Researcher: The target is a bacterial cupin domain-containing protein: MAKVDERMSTLLKAVFQNWPNPLKEKKSAKITMEQGKILNFLGEGDPTHFTVLASTDKLTVGISKLIPGARYFSSIHKNSDEFYYLLSGTLTVLINDVDSSDVNEGESFLIAAGDKHEVFNFTDKMCVVLFCIAPEL

The starting design is a 66-residue minibinder: QEIYTLEIPSKIGDGDTWTVDVYDADTGETSTKIYTYTDAGKTLTLEISRPDSDEITTITRKLKKN

Predicted starting complex, target first:
């Protein structure tokens, strides 16, 4: 695993451990984008915008945006599956440095725990993705 | 270690430029990344600069039409 992967995993854990989340109380609620927690990761890749909508011990769900041409760091979640649903644009997902898939608007992609994944927006349109990580990181 | 508020423009396309300052918490260094879109939005030019250097790194990426 590259040092970039370890750094990002550490940042995600710190963010979710230290950031107030109204759904940590596990009360059923409507959640708007304005209520979401905005996270920005700045590292070796292109900046990525995340809005975390819900985070409990069983799952984290949010919306990410990748600008046209964006690349961002690779990651491995040892104990959590990750799921994408494409709200707009096309996301390219690279699994274990060998398996590449294009995920188009209205399609989804499952990343099993333990798989290395790297994502790209190779297109000229903004890419908007719903992401879910379960259990929490 | 770095959590910053980042504003992403609602629209990005041909002729647009987006500038973001990046801070590396491990080194304490900053850099500026400038994203410029040309050729009807099909070309992204990324320029990376640092305040203590005259050197600019330029990366060009060709984008697929979606």
């Amino acid at each position: 695993m590259a040092k970039v992967d370890e750094r990002m995993s550490t940042l995600l854990k710190a963010v979710f451990q230290n950031w107030p989340n109204p759904l940590k109380e596990k009360k059923s609620a409507k959640i708007t984008m304005e209520q979401g927690k905005i996270l920005n990761f700045l590292g070796e890749g292109d900046p990525t915008h995340f809005t975390v909508l819900a985070s409990t011990d069983k799952l984290t769900v949010g919306i990410s945006k990748l600008i046209p041409g964006a690349r961002y760091f690779s990651s491995i979640h040892k104990n959590s599956d990750e799921f994408y649903y494409l709200l707009s644009g096309t996301l390219t997902v690279l699994i274990n440095d060998v398996d590449s898939s294009d995920v188009n608007e209205g399609e989804s992609f499952l990343i099993a725990a333990g798989d290395k994944h790297e994502v790209f927006n190779f297109t000229d349109k903004m890419c908007v993705v719903l992401f879910c990580i379960a259990p929490e990181l | 270690q770095e959590i910053y508020t980042l504003e992403i423009p609602s629209k990005i396309g041909d002729g647009d430029t987006w500038t973001v300052d990046v801070y590396d918490a491990d080194t304490g260094e900053t850099s500026t990344k400038i994203y410029t879109y040309t050729d009807a939005g099909k070309t992204l030019t990324l320029e990376i600069s640092r305040p203590d250097s005259d050197e600019i790194t330029t990366i060009t990426r060709k984008l697929k039409k979606n």

Where does it sit?

Modeller: Mainly on the target's loops around Asp46, Pro68 and Thr123. None of these binders has been made or tested; structures and outcomes alike are predictions.

Researcher: Each mutant alters the best binder so far, the working design. The first has isoleucine in place of Leu6, leucine in place of Tyr35 and aspartate in place of Lys65. Leu6 touches target Asn40; Tyr35 hydrogen-bonds to target Asp46. Is binding unaffected?

Modeller: No, predicted binding drops, and no reliable pose emerges. Losing the tyrosine's hydrogen bond may contribute.

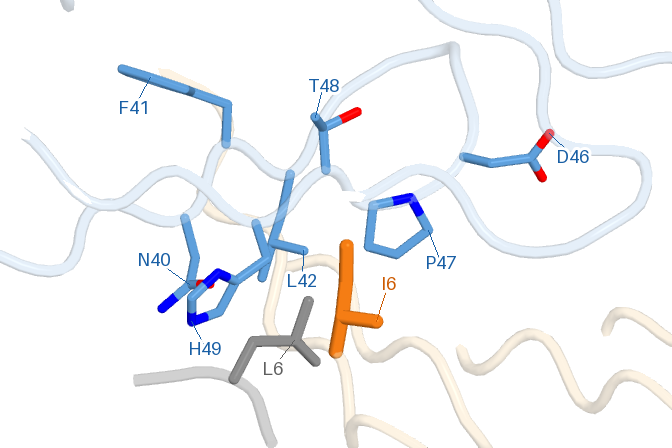
Isoleucine (orange) in place of Leu6 (gray), overlaid on the earlier pose near target Asn40 and Pro47 (blue). These views use one predicted model apiece and draw its polar contacts as dashes; the text goes by what most predictions agree on, which may be fewer bonds.

Researcher: Does valine in place of Thr5, arginine in place of Lys33 and methionine in place of Leu63 make a stickier binder? Lys33 bonds to target Gly45; Leu63 rests against target Pro68 and Thr123.

Modeller: No, far less sticky in the prediction, with placement uncertain. Flexible methionine may fit less snugly than leucine.

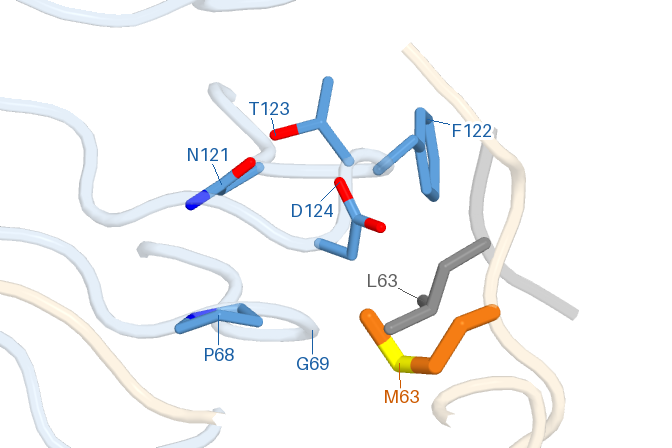
Methionine in place of Leu63, near target Pro68 and Thr123.

Researcher: Take threonine in place of Leu6, phenylalanine in place of Ala25 and tyrosine in place of Arg61, which salt-bridges target Asp46. Tighter, looser or the same?

Modeller: Much looser, as modelled. There is no dependable pose, but tyrosine cannot supply that salt bridge.

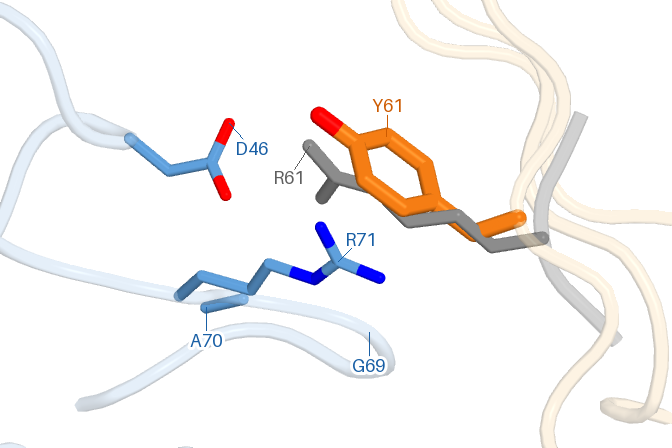
Tyrosine in place of Arg61, overlaid near target Asp46 and Arg71.

Researcher: Consider lysine in place of Glu2, arginine in place of Lys33 and arginine in place of Lys64. Glu2 grazes target Leu42; Lys64 pairs backbones with target Phe122 and Asp124. Which binds more tightly, mutant or working design?

Modeller: The mutant is predicted to, so all three carry forward. Both arginines keep the earlier hydrogen bonds, and Arg64 adds a salt bridge to target Asp102 and packing against target Phe122 and Thr123. Its longer reach plausibly helps, though it isn't isolated.

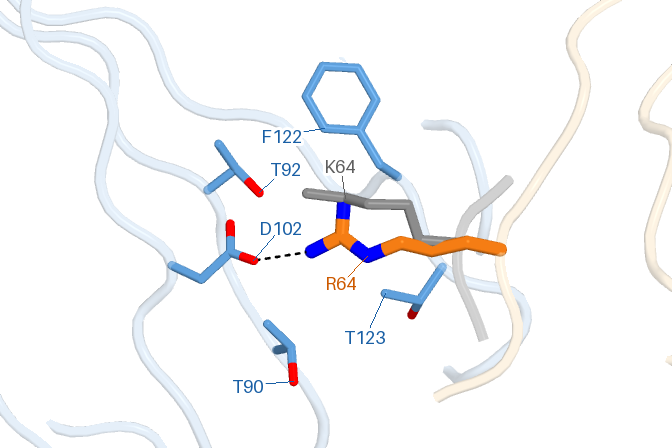
Arginine in place of Lys64, near target Asp102 and Phe122.

Researcher: Could methionine in place of Ile8 and lysine in place of Tyr23 weaken the interaction? Ile8 touches target His49; Tyr23 has no steady contact.

Modeller: Unlikely; they are expected to strengthen it, and both stay. Met8 reaches target Thr48, His49, Lys65 and Ile67, while Lys23 remains uninvolved. A longer, unbranched chain probably fills this patch better.

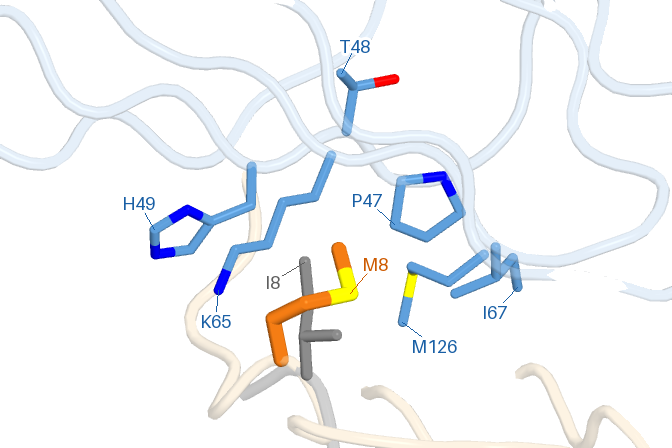
Methionine in place of Ile8, near target His49 and Ile67.

Researcher: Next come lysine in place of Tyr4, phenylalanine in place of Leu46 and histidine in place of Asn66. Tyr4 now lies across target Asn40, Phe41, Leu42 and Pro47; Asn66 hydrogen-bonds to target Thr90. Does binding strengthen?

Modeller: No, computed binding gets much weaker. His66 keeps that bond, but Lys4 only brushes target Asn40, and binder Arg33 loses a salt bridge to target Asp46. The missing tyrosine ring is the likeliest cause.

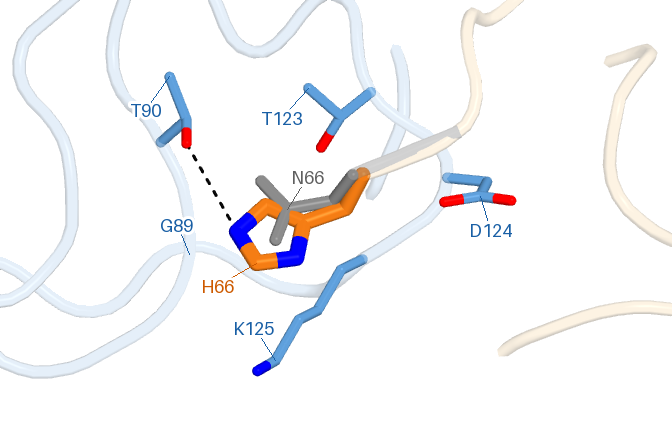
Histidine in place of Asn66, near target Thr90 and Lys125.

Researcher: Is binding unaffected by phenylalanine in place of Tyr35, isoleucine in place of Leu46 and aspartate in place of Asn66? Tyr35 bonds to target Asp46, which Leu46 only skims.

Modeller: No, predicted binding falls sharply, leaving no trustworthy pose. Phenylalanine lacks the bonding hydroxyl, and aspartate might repel target Asp124.

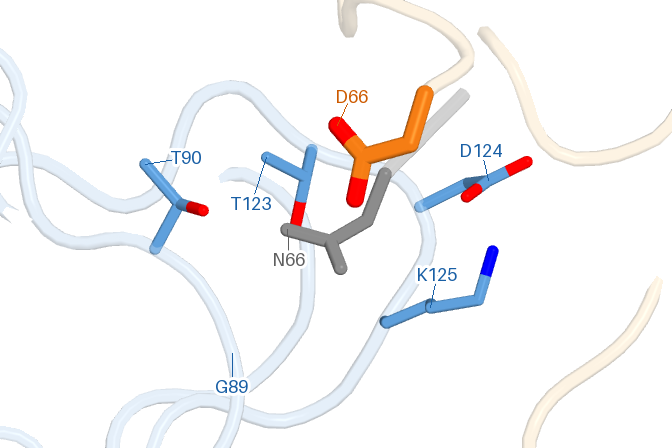
Aspartate in place of Asn66, near target Thr90 and Asp124.

Researcher: Take histidine in place of Lys2, leucine in place of Asp26 and tyrosine in place of Leu46. Lys2 pairs backbones with target Leu42; Asp26 salt-bridges target Arg7. Stickier?

Modeller: No, far less sticky, as modelled. Leu26 meets target Thr10 and Leu11, and Tyr46 bonds to target Asp46, but His2 disengages and binder Tyr4 loses much of its hold. Those losses, with the salt bridge, apparently outweigh the gains.

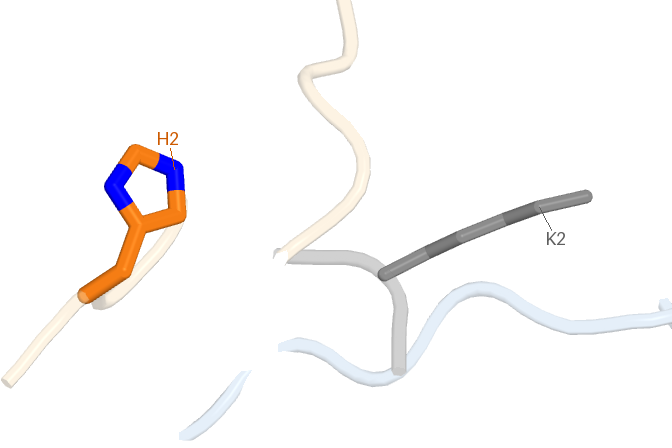
Histidine in place of Lys2, with no target residue close enough to draw.

Researcher: Your verdict on leucine in place of Tyr4, glutamine in place of Arg64 and proline in place of binder Lys65, which grazes target Asp124?

Modeller: Far looser by prediction, with no settled placement. The ring and the charge facing target Asp102 both go, and proline may distort the neighbouring backbone pairing.

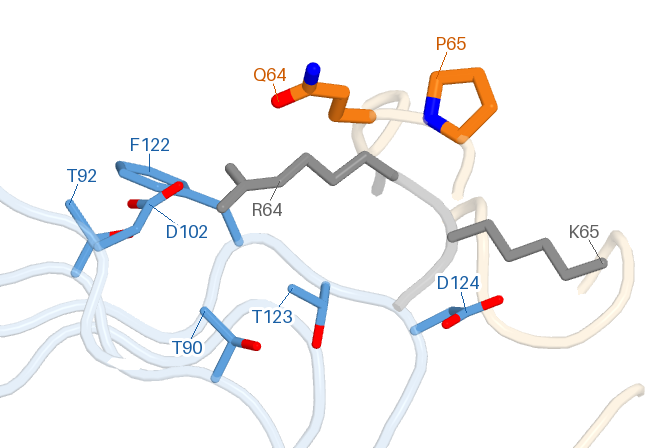
Glutamine and proline in place of binder Arg64 and Lys65, overlaid near target Asp102 and Asp124.

Researcher: Compare the working design with aspartate in place of Tyr4 and leucine in place of Met8. Both old residues contact target Thr48. Which binds more tightly?

Modeller: The working design is predicted to. Asp4 gains backbone bonding to target Asn40 but gives up target Phe41 and Pro47; Leu8 reaches only target His49 and Lys65. Both seem too small to cover this surface.

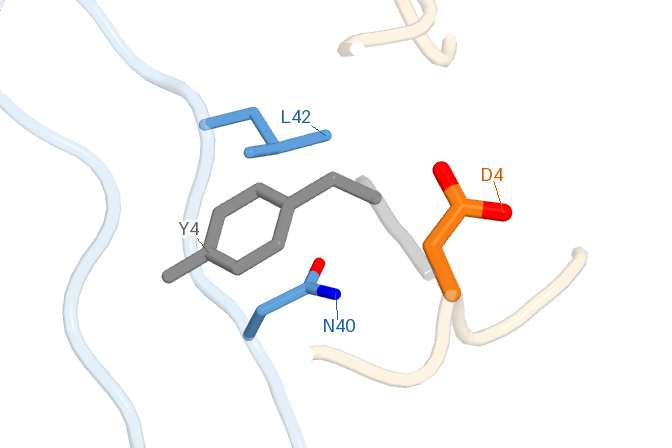
Aspartate in place of Tyr4, near target Asn40 and Leu42.

Researcher: Could methionine in place of Pro9, with threonine in place of both Asp26 and Arg64, weaken the interaction? Pro9 skims target Met126; the others form salt bridges.

Modeller: Yes, the predicted weakening is large. The pose is unresolved, but removing both charges is a plausible reason.

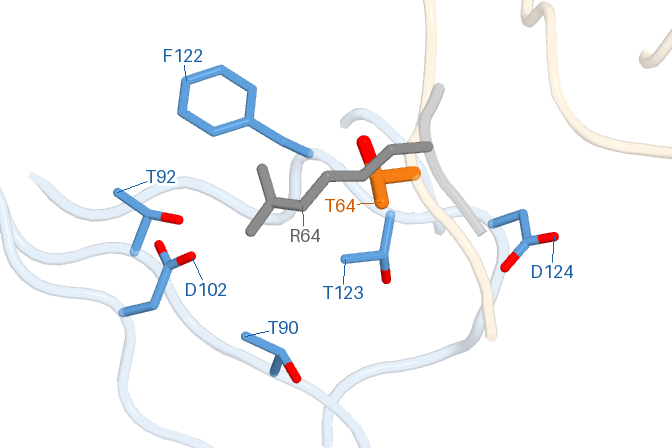
Threonine in place of Arg64, overlaid near target Asp102 and Phe122.

Researcher: Does binding strengthen with isoleucine in place of Leu44, tyrosine in place of Leu46 and histidine in place of binder Lys65? Only Leu44 makes firm contact, with target Gly69.

Modeller: No, computed binding gets far weaker, without a reliable pose. These modest contacts don't explain it.

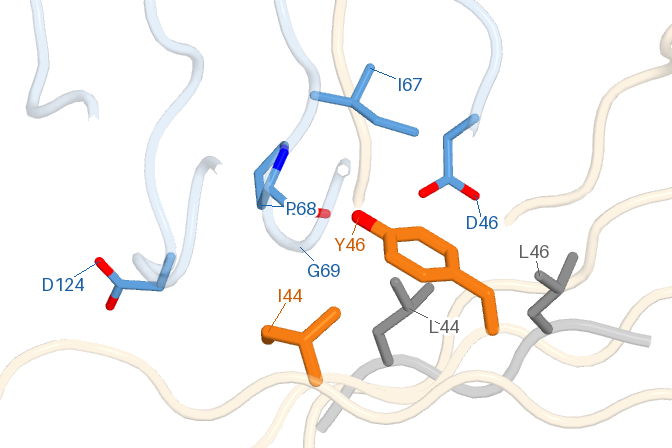
Isoleucine and tyrosine in place of Leu44 and Leu46, overlaid near target Gly69 and Asp46.

Researcher: Is binding unaffected by glutamate in place of Lys2, tyrosine in place of Arg61 and lysine in place of Arg64? The arginines pair with target Asp46 and Asp102.

Modeller: No, predicted binding drops steeply, and placement is unclear. Two replacements undo part of an earlier gain, and Tyr61 again removes a probably important charge.

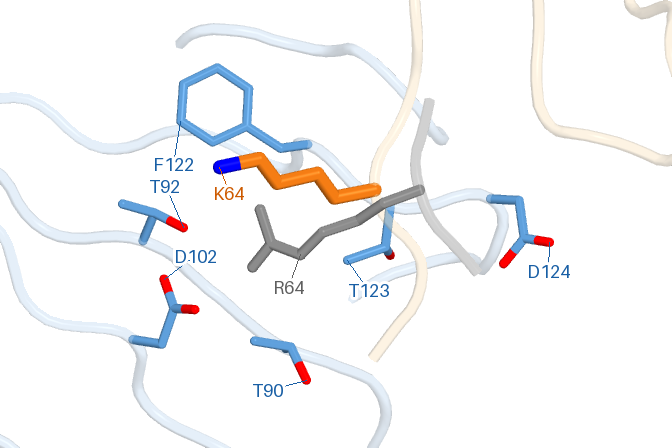
Lysine in place of Arg64, overlaid near target Asp102 and Phe122.

Researcher: Now isoleucine in place of both Met8 and Pro9, plus leucine in place of Tyr37, which hydrogen-bonds to target Pro68's backbone. Stickier?

Modeller: No, much less sticky in the model, with no clear pose. Losing methionine's reach and tyrosine's hydroxyl could both matter.

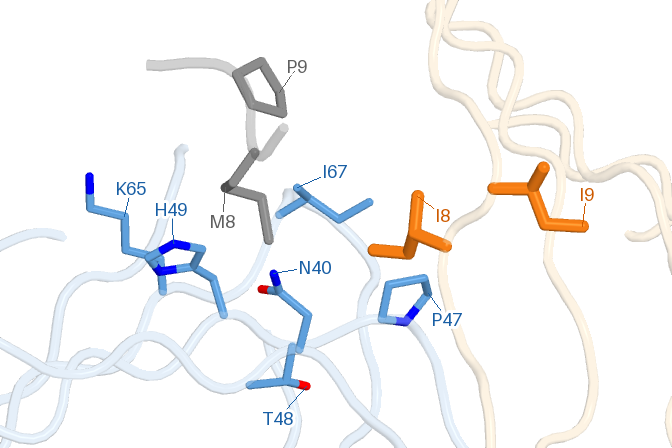
Isoleucines in place of Met8 and Pro9, overlaid near target His49 and Ile67.

Researcher: Your verdict on phenylalanine in place of Lys42 and proline in place of Leu63? Lys42 has no lasting contact; Leu63 sits between target Pro68 and Thr123.

Modeller: Far looser, as computed, and not reliably placed. Proline probably disrupts the strand leading into binder Arg64.

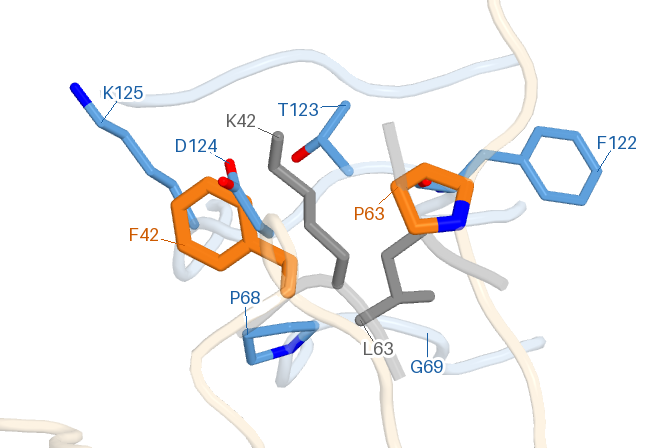
Phenylalanine and proline in place of Lys42 and Leu63, overlaid with target Pro68 and Thr123.

Researcher: Consider phenylalanine in place of both Tyr4 and Asn66, with threonine in place of Lys62. Tyr4 bonds to target Thr48's backbone, Asn66 to target Thr90. Which design binds more tightly?

Modeller: The working design, by prediction. Phe4 keeps much of the packing but loses target Pro47, and both those hydrogen bonds disappear. A ring alone may be insufficient at position 4.

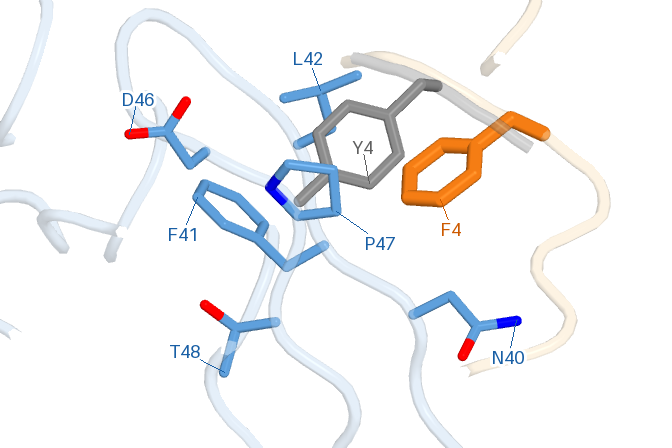
Phenylalanine in place of Tyr4, near target Phe41 and Thr48.

Researcher: Could methionine in place of Ile3, asparagine in place of Met8 and histidine in place of Arg61 weaken the interaction? Ile3 brushes target Phe41; the others engage target Ile67 and Asp46, respectively.

Modeller: Yes, severe weakening is expected, with no convincing pose. Short, polar asparagine probably packs poorly, and mostly neutral histidine is a poor salt-bridge partner.

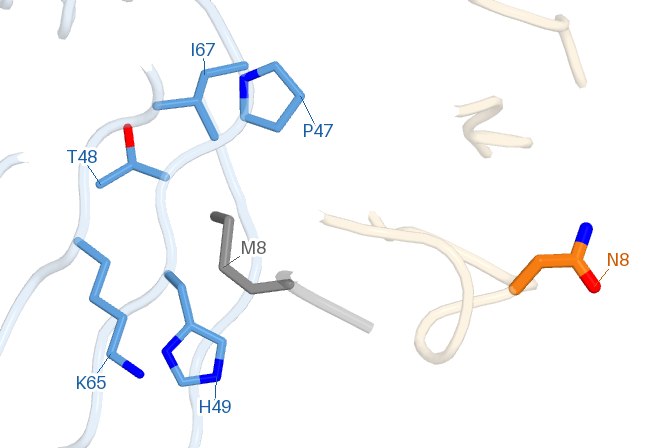
Asparagine in place of Met8, overlaid near target His49 and Ile67.

Researcher: Does binding strengthen with phenylalanine in place of Leu6 and glutamate in place of both Asp26 and Lys42? Leu6 now just grazes target Asn40; Asp26 pairs with target Arg7.

Modeller: No, modelled binding gets much weaker and the pose is uncertain. The contacts offer no clear explanation.

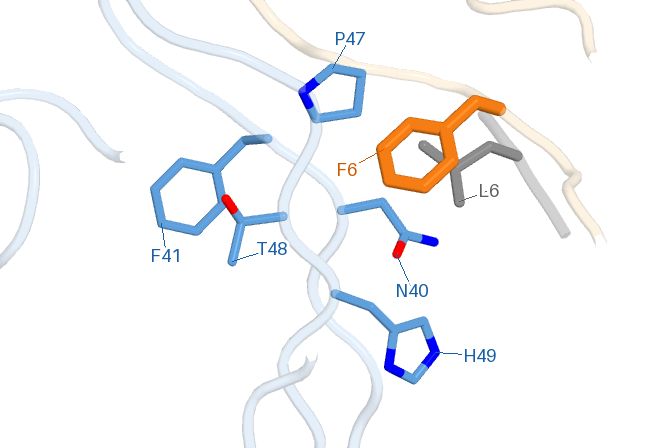
Phenylalanine in place of Leu6, overlaid near target Asn40 and His49.

Researcher: Is binding unaffected by asparagine in place of Ser10, leucine in place of Ile12 and serine in place of Asn66? Ser10 skims target Met126, Ile12 covers target Ile67 and Pro68, and Asn66 bonds to target Thr90.

Modeller: No, predicted binding rises, and all three are kept. Asn10 hydrogen-bonds to target Lys65, Leu12 preserves the packing, and Ser66 keeps a backbone bond to target Asp124 while losing target Thr90. The new bond may drive the gain, though nothing isolates it.

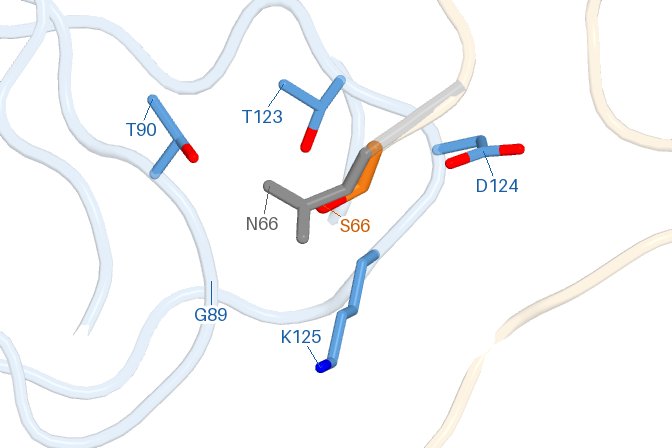
Serine in place of Asn66, near target Asp124 and Lys125.

Researcher: Which design is best overall?

Modeller: That mutant, predicted to bind far better than the start: QKIYTLEMPNKLGDGDTWTVDVKDADTGETSTRIYTYTDAGKTLTLEISRPDSDEITTITRKLRKS

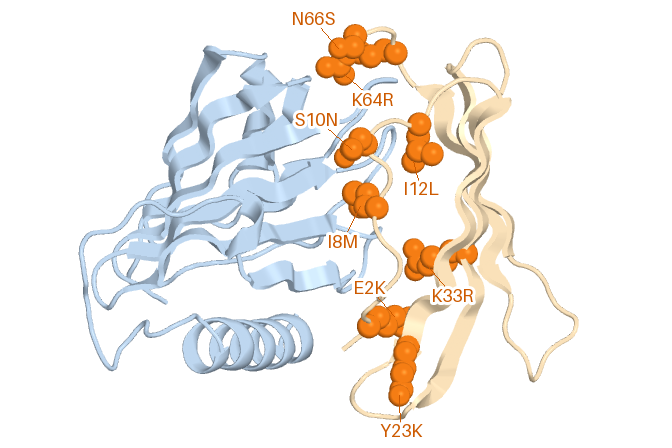
The final complex, with the target pale blue, the binder pale orange and side chains differing from the start as orange spheres.

Researcher: What does this target want from a binder?

Modeller: The predictions favor arginines facing its aspartates: binder positions 33 and 61 at target Asp46, and 64 at target Asp102. They favor tyrosines at 4, 35 and 37, which both pack and hydrogen-bond, and methionine at 8 with leucines at 12 and 63 around target Ile67 and Pro68. Position 10 suits a hydrogen-bond partner for target Lys65, while positions 2, 4 and 64 pair backbones with the target.

They disfavor removing those charges or hydroxyls, shrinking positions 4 or 8, and putting proline beside binder Arg64. Since replacements always come in groups, each single-position preference remains an inference.